# Fitting a nanobody to a copper chaperone

How does a binder grip a surface where greasy and charged side chains lie side by side? This site on a copper chaperone from Eubacteriales mixes helical valines and leucines with lysines and acidic residues. Covering the nonpolar groups is favorable, but taking water from a nearby charge is costly unless something replaces it.

Target sequence: MKEIIMELEDLSCPVCAQKVNDALKNVAGVENVDVSFNTGRAKVKFDPDRQSQDEIKKLVEKLGYGVKSIK

Starting nanobody: QVQLQESGGGLVQAGGSLRLSCAASGNDLIISRMGWYRQAPGKERELVASITSGGRPEYADSVKGRFTISRDNAKNTVYLQMNSLKPEDTAVYYCAATVLIFPSDSGRPYPETIYWGQGTQVTVSS

The predicted pose of the binder on its target:
């Protein structure tokens, strides 16, 4: 399992964070998701054999949120 | 399975304003983008405005500065404020929602499906 923290742009409300969380939970190979409105961070634990960091980033961007950095 | 409920159309004089609303409903609904397209008689359907779940808007050049799109993510609702209306804005306005579909064990593509409303008539008289 691999874990990443994405710094998000424009995560401006708790409902917005929840919707990002719900979307990420539907991704195959993703085990845990924690999206924090207060910090603007999305913490994602996933199986690198089933999913990639780049595809997770693409989903977030498709929802309209910028990804400043990934740790 | 996804339903779009449009409201707010009608007849208005040139220079007037209208506000369109569209609410999406459905099970397990992950919307990436909502917006409005319009179709005048004898013309192709064209994008008017759309907005991502994150709030990033797009506008057709013909409506920039006059129309404003906004969303309420808690209600899966998009609004189009139409100001300074012109006779050429006359059309049927269709709400559209782009929905992400997650196949049960796929994990790669996020197929997008566009759902359309029934349309609401906007008529701008001179």
């Amino acid at each position: 399992m691999k874990e990443i923290i994405m710094e998000l742009e424009d995560l401006s409300c708790p409902v917005c964070a929840q919707k990002v969380n719900d979307a990420l939970k539907n991704v195959a190979g993703v085990e845990n998701v924690d999206v924090s409105f207060n910090t603007g961070r999305a913490k994602v634990k996933f199986d690198p054999d089933r999913q990639s960091q780049d595809e997770i980033k693409k989903l977030v961007e498709k929802l309209g949120y910028g990804v400043k950095s990934i740790k | 399975q996804v339903q779009l409920q449009e409201s707010g159309g009608g007849l208005v004089q040139a220079g007037g304003s209208l506000r369109l609303s569209c609410a999406a409903s459905g099970n397990d609904l992950i919307i990436s983008r909502m917006g409005w397209y319009r179709q005048a008689p004898g013309k192709e359907r064209e994008l008017v405005a759309s907005i991502t779940s994150g709030g990033r808007p797009e506008y057709a050049d013909s409506v920039k500065g006059r129309f404003t799109i906004s969303r309420d993510n808690a209600k899966n609702t998009v609004y189009l404020q139409m100001n300074s209306l012109k006779p050429e804005d006359t059309a049927v306005y269709y709400c559209a929602a782009t929905v992400l579909i997650f196949p049960s064990d796929s994990g790669r593509p996020y197929p997008e499906t566009i759902y359309w409303g029934q349309g609401t008539q906007v008529t701008v008289s001179s």

All structures and outcomes here are computed predictions, and none has been tested by experiment. Residues are numbered sequentially along each chain, without an antibody numbering scheme.

At the start, the binder's CDR1 and CDR3 loops lie against the target's helices, CDR2 meets target Leu63 through Tyr65, and the framework reaches target Val15 and Lys19. Each variant changes the working design, the best binder so far, and is compared with it.

## CDR2 and the glycine-rich target loop

What does Arg56Thr do, given that binder Arg56 only grazes target Gly64, Tyr65 and Gly66?

Prediction: The variant is expected to be a weaker binder, and it cannot be placed reliably on the target. Arginine's faint contacts do not explain the loss.

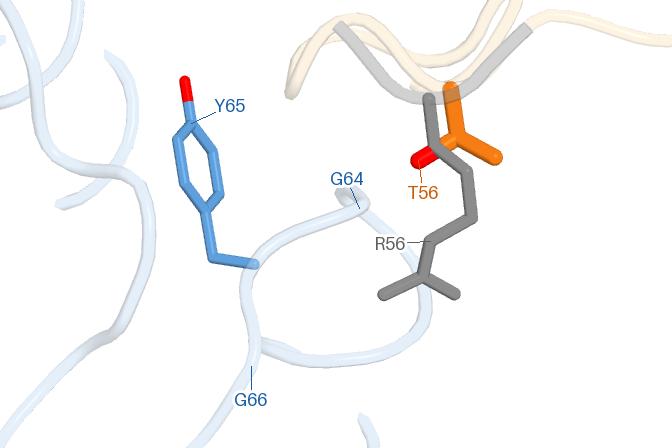
Arg56Thr beside target Gly64, Tyr65 and Gly66, with the old side chain gray, the new one orange and target residues blue. Only one of the repeated predictions is pictured each time, with dashes for its possible hydrogen bonds; the text follows the consensus of the predictions, so the two can differ.

How does Arg56Tyr fare, putting an aromatic ring where arginine skims that same loop?

Prediction: This change is also predicted to be damaging, and the binding arrangement becomes uncertain. Threonine branches near the backbone and tyrosine is bulky, so both may fit awkwardly. Arg56 stays.

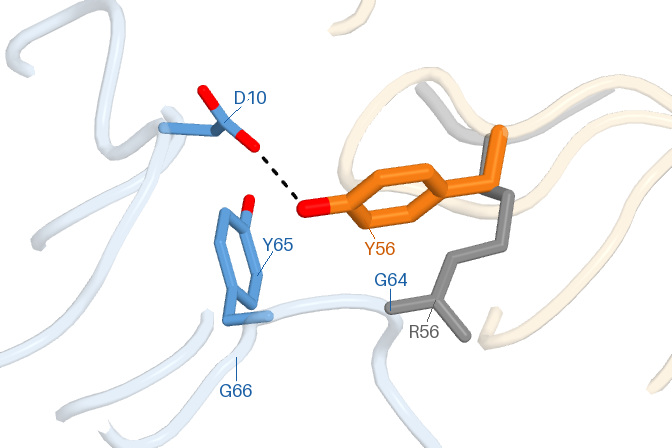
Arg56Tyr with target Asp10, Gly64, Tyr65 and Gly66.

Binder Gly54 shares a backbone hydrogen bond with target Leu63. What happens when Gly54Gln gives it a side chain?

Prediction: A much weaker binder is expected, with no dependable placement. Glycine fits tight spaces and adopts backbone angles that strain other residues, and either property could matter here.

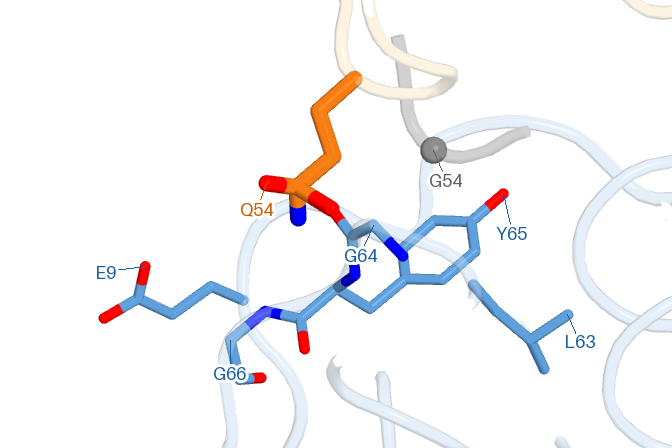
Gly54Gln near target Glu9 and Leu63 through Gly66.

## CDR3 against the helices

Binder Glu112 rests against target Lys62 and forms a salt bridge with it. What follows from Glu112Gln, which keeps the shape and removes the charge?

Prediction: The change is predicted to be damaging, so Glu112 remains. No trustworthy complex emerges, but the similarity of the side chains points to lost attraction for the lysine.

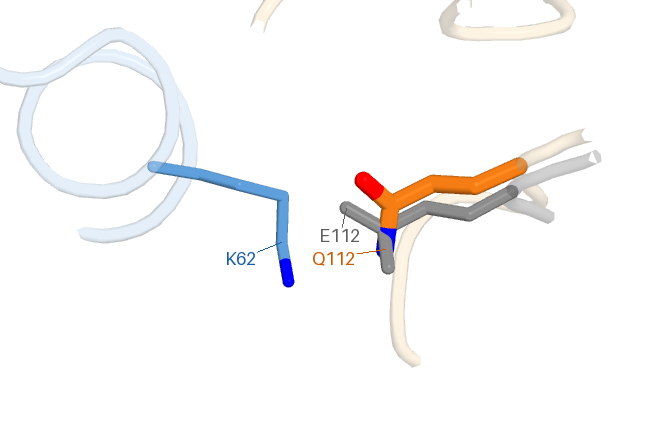
Glu112Gln beside target Lys62.

What about Tyr110Phe, which removes the hydroxyl from a binder ring lying against target Val27 and Leu59?

Prediction: This variant is expected to be a stronger binder and becomes the working design. Phe110 keeps those contacts, and its backbone hydrogen-bonds to target Lys62. Binder Phe102 gains contact with target Val27, and binder Ser106 with target Arg50, while binder Ser53 loses a backbone hydrogen bond to target Tyr65. A ring without a polar tip probably settles more easily on this nonpolar patch.

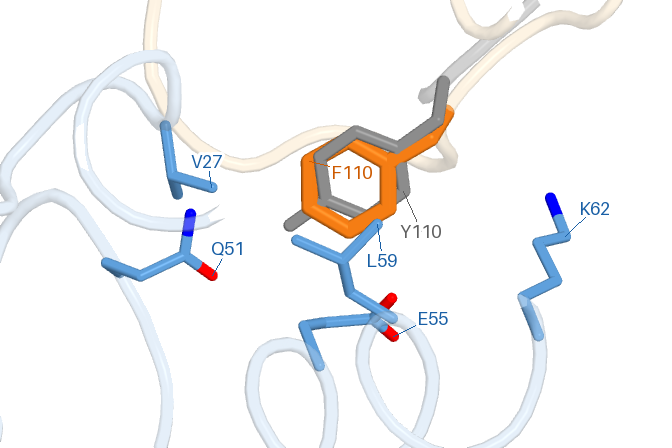
Tyr110Phe among target Val27, Gln51, Glu55, Leu59 and Lys62.

## Across the helical face and its edge

Binder Ser32 brushes target Lys62 and Leu63, while binder Phe102 covers target Ala23, Asn26, Val27 and Leu59. What comes of combining Ser32Thr and Phe102Leu?

Prediction: The pair is predicted to be severely damaging, leaving the binder's position unresolved. Leucine may be unable to span the patch that the ring covers, though the threonine could also be responsible.

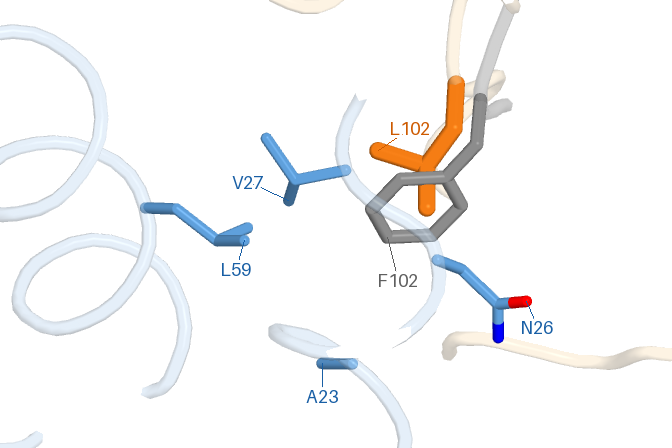
Phe102Leu with target Ala23, Asn26, Val27 and Leu59.

In the working design, Gly54 still bonds to the backbone of target Leu63, and Glu112 only lightly meets target Lys62. How do Gly54Val and Glu112Trp act together?

Prediction: Expected binding is far weaker, and no clear arrangement appears. Valine may crowd the backbone, as glutamine may have, and tryptophan removes a charge suited to the lysine. Their effects cannot be separated.

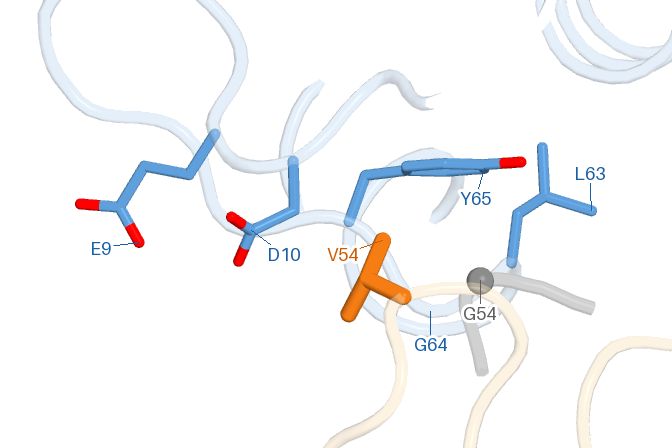
Gly54Val near target Glu9, Asp10, Leu63, Gly64 and Tyr65.

Binder Ile30 sits against target Asp22 and Ala23, and binder Leu100 is just within reach of target Leu59, Lys62 and Leu63. What do Ile30Leu and Leu100Met do, with both positions staying nonpolar?

Prediction: Together they are predicted to be highly damaging, and neither is kept. The complex is too uncertain to supply an explanation, but shape or flexibility presumably matters at one or both positions.

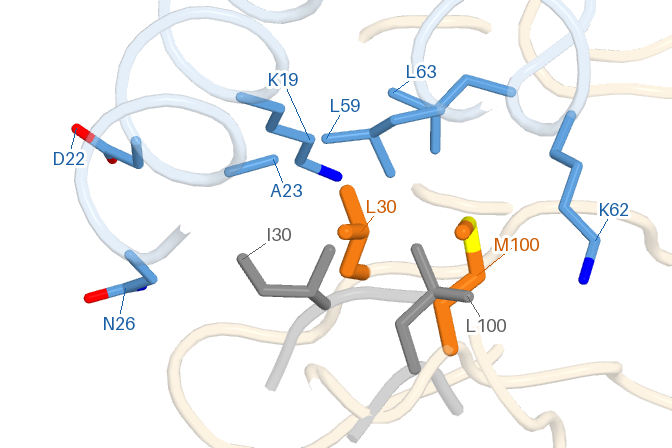
Ile30Leu and Leu100Met with target Asp22, Ala23, Leu59, Lys62 and Leu63.

Binder Phe110 touches target Val27 and Leu59 and bonds through its backbone to target Lys62. What if Phe110Met exchanges the ring for a flexible chain?

Prediction: A weaker binder is expected, so Phe110 stays. Methionine makes no lasting contact with the target, and binder Ser106 parts from target Arg50. Both tyrosine and phenylalanine reach the patch, suggesting that it suits a broad, rigid ring.

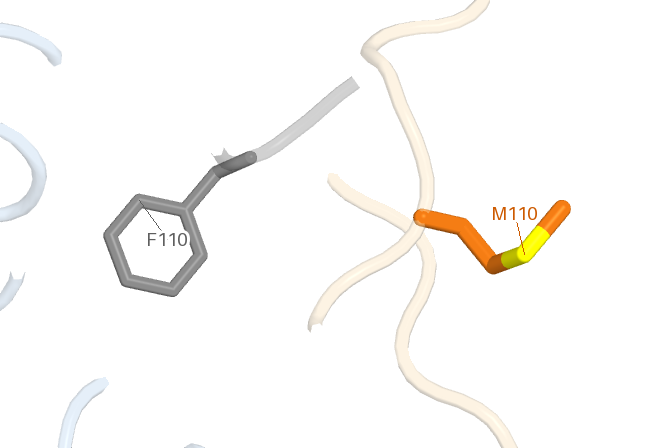
Phe110Met, with the old binder laid onto the new pose and no target residue close enough to draw.

## CDR2 and the helix ends

Binder Ser53 touches target Leu63 and shares a backbone hydrogen bond with it, whereas binder Pro111 has no consistent target contact. What results from Ser53Leu with Pro111Thr?

Prediction: The pair is predicted to be advantageous, and both changes join the working design. Leu53 keeps the backbone bond and nestles against target Lys19, Leu63 and Tyr65, while Thr111 finds no steady partner. Binder Ser32 and Phe110 now lean on target Lys62, and binder Pro109 on target Glu55. In exchange, Phe110 loses target Val27 and its hydrogen bond to Lys62, and binder Arg56 loses a salt bridge with target Asp10. Leucine plausibly fills space that serine leaves empty, but removing the proline may also help by letting CDR3 shift.

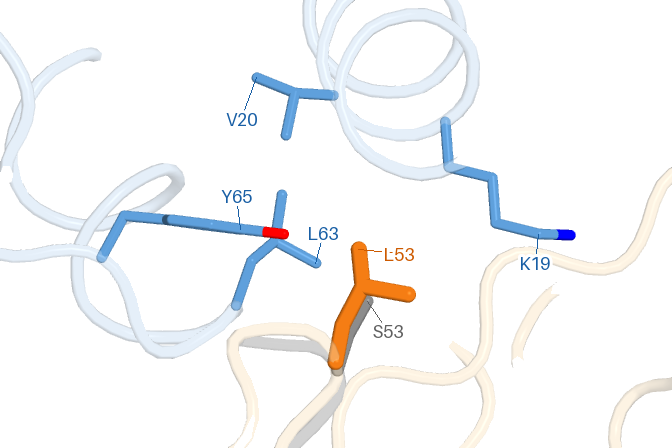
Ser53Leu among target Lys19, Val20, Leu63 and Tyr65.

## The middle of CDR3

Binder Pro109 now lies against target Glu55. What is the effect of Pro109Ala?

Prediction: The variant is expected to be a stronger binder and is carried forward. Ala109 touches target Val27 and Glu55 and hydrogen-bonds to Glu55 through its backbone. The backbones of binder Ser104 and Gly107 also gain bonds to target Arg50, and Gly107 to target Gln51. Proline restricts the chain and lacks a backbone NH, so alanine likely supplies both a donor and the freedom to settle closer.

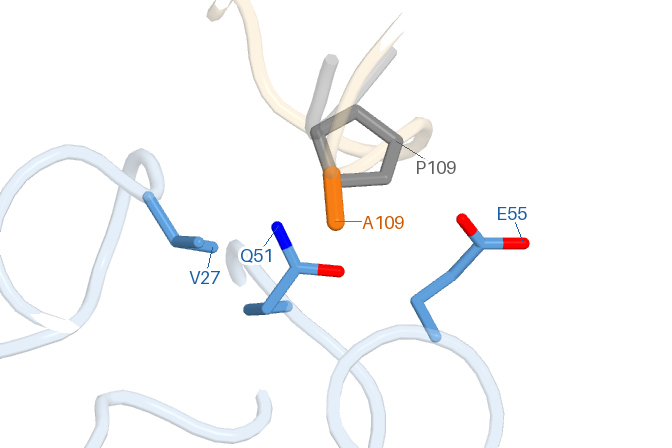
Pro109Ala with target Val27, Gln51 and Glu55.

Binder Ser104 bonds to target Arg50 through its backbone. Does losing its hydroxyl in Ser104Ala make a difference?

Prediction: The change is predicted to be tolerated, without a gain, and is not adopted. The bond persists, as makes sense for an interaction that does not use the side chain.

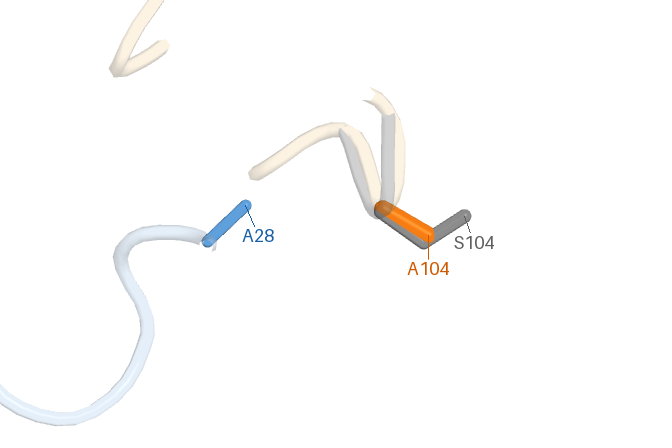
Ser104Ala beside target Ala28.

And Asp105Gly, which strips a charged side chain from a binder residue in glancing contact with target Ala28?

Prediction: Expected binding is about the same, and Asp105 stays. Glycine makes equally faint contact, suggesting that this position contributes little directly.

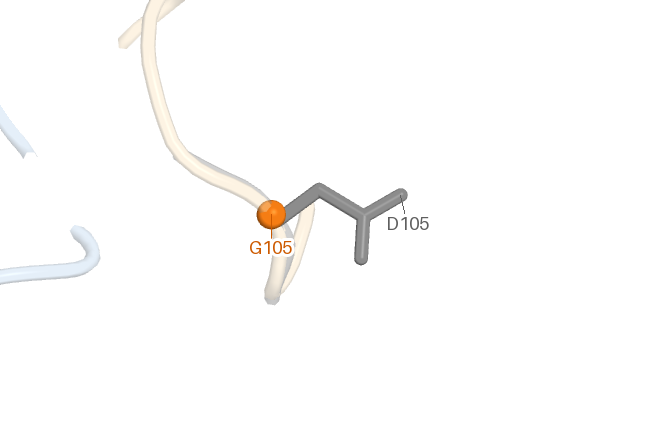
Asp105Gly, with no target residue near enough to show.

Binder Ala109 contacts target Val27 and Glu55, with a backbone bond to the latter. What happens when Ala109Arg brings a positive charge near that glutamate?

Prediction: This variant is expected to be a much weaker binder. Arginine still touches Glu55 but forms no salt bridge, and the backbone bond and Val27 contact disappear. Binder Ser104 and Ser106 lose their hold on target Arg50, and binder Phe102 on target Ala23, although binder Arg108 gains a backbone bond to target Gln51. The long side chain probably pushes the loop out of position.

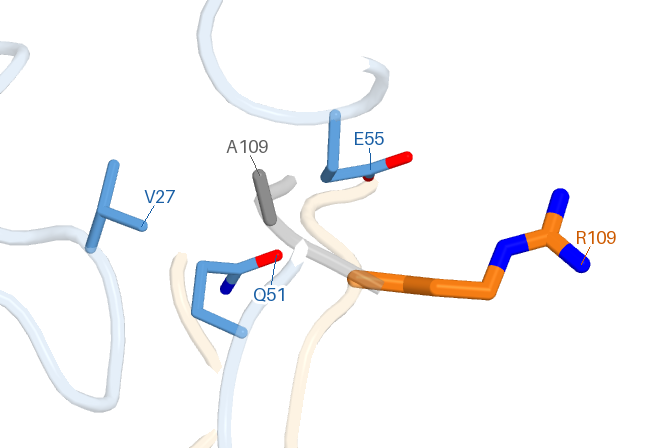
Ala109Arg with target Val27, Gln51 and Glu55.

What if Ser104Ala, at the residue whose backbone bonds to target Arg50, is paired with Thr113Arg, at one with no regular target contact?

Prediction: The combination is predicted to be tolerated, and the working design stands. Ala104 now only skims target Ala28 and Arg50, and binder Arg113 finds no lasting partner. The hydrogen bond from position 104 therefore seems dispensable.

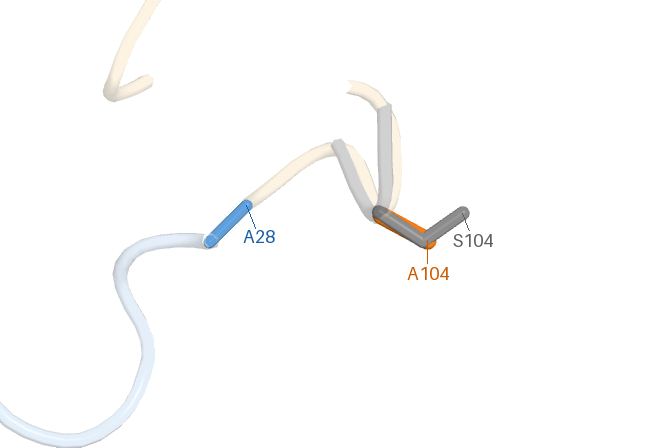
Ser104Ala in the paired variant, beside target Ala28.

## Around the rim of the site

Binder Leu53 lies against target Lys19, Leu63 and Tyr65, bonded backbone to backbone with Leu63. How does the polar replacement Leu53Gln compare?

Prediction: An equally good binder is expected, more or less, and Leu53 is retained. Glutamine keeps the backbone bond and the Lys19 and Leu63 contacts, and hydrogen-bonds to Tyr65. Binder Ser32 gains target Leu63, while binder Ala74 loses target Val15. Reach may count for more here than a purely nonpolar side chain.

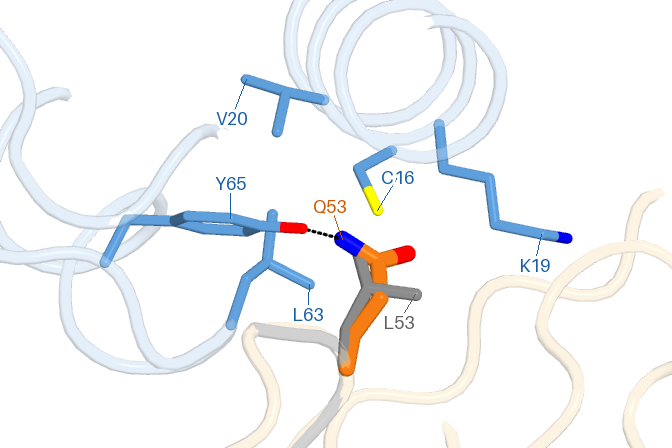
Leu53Gln among target Cys16, Lys19, Val20, Leu63 and Tyr65.

Binder Ser106 rests on target Arg50. What does Ser106Ala do?

Prediction: The change is predicted to be neutral and is left out. Alanine keeps the contact, and binder Ser32 picks up target Leu63. The hydroxyl apparently adds little.

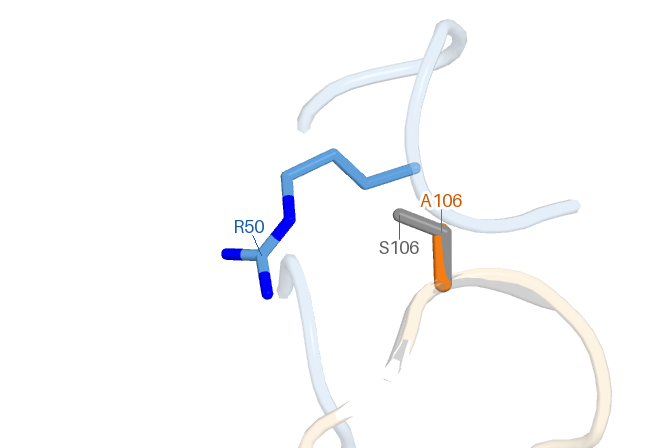
Ser106Ala beside target Arg50.

Binder Ile30 touches target Asp22 and Ala23. Binder Arg56 by now forms a salt bridge with target Glu9 and lies against target Gly64, hydrogen-bonding to its backbone. What follows from shortening both with Ile30Val and Arg56Asn?

Prediction: The pair is predicted to be tolerated but does not displace the working design. Val30 keeps only Ala23, Asn56 simply touches Gly64, and binder Leu100 gains contact with target Lys62. The salt bridge seems unnecessary in this setting. Asparagine may fit where threonine and tyrosine do not, but the surrounding design differs and the two changes could offset each other.

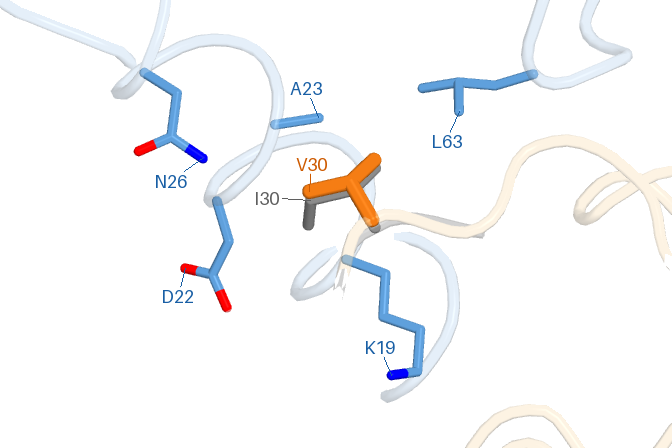
Ile30Val with target Lys19, Asp22, Ala23, Asn26 and Leu63.

## The whole interface

The best design overall carries Ser53Leu, Pro109Ala, Tyr110Phe and Pro111Thr. It is expected to be a far stronger binder than the starting nanobody, and its interface is modelled with confidence.

Final sequence: QVQLQESGGGLVQAGGSLRLSCAASGNDLIISRMGWYRQAPGKERELVASITLGGRPEYADSVKGRFTISRDNAKNTVYLQMNSLKPEDTAVYYCAATVLIFPSDSGRAFTETIYWGQGTQVTVSS

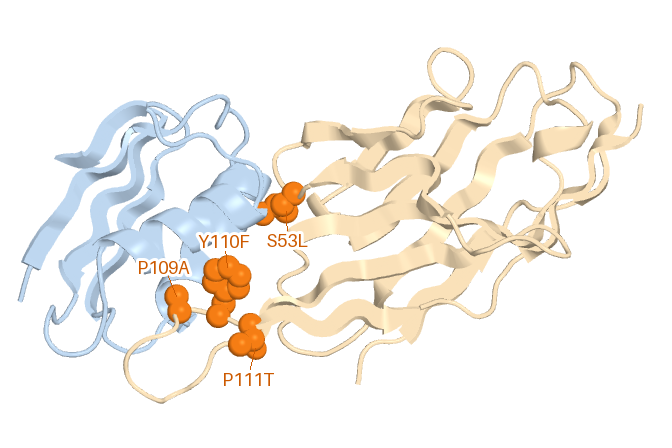
The final complex, with the target pale blue, the binder pale orange and side chains that differ from the start as orange spheres.

What, then, does this target want? The predictions favor aromatic rings on the nonpolar patch around target Leu59: phenylalanine at binder position 110 and probably at 102, which is changed only in a pair. They favor alanine at 109, small and with a backbone free to bond to target Glu55, and glutamate at 112 opposite target Lys62.

In CDR2 they favor glycine at 54 and, less certainly, leucine or glutamine at 53, both positions bonding to the backbone of target Leu63. Arginine suits 56, with asparagine tolerated alongside valine at 30. Framework Asn73, Ala74 and Asn76 meet target Lys19 and Val15 but remain untested, while binder positions 104 to 106 each accept a smaller side chain.

The predictions argue against a side chain at 54, threonine or tyrosine at 56, proline or arginine at 109, methionine at 110, loss of the charge at 112, and leucine at 30 combined with methionine at 100.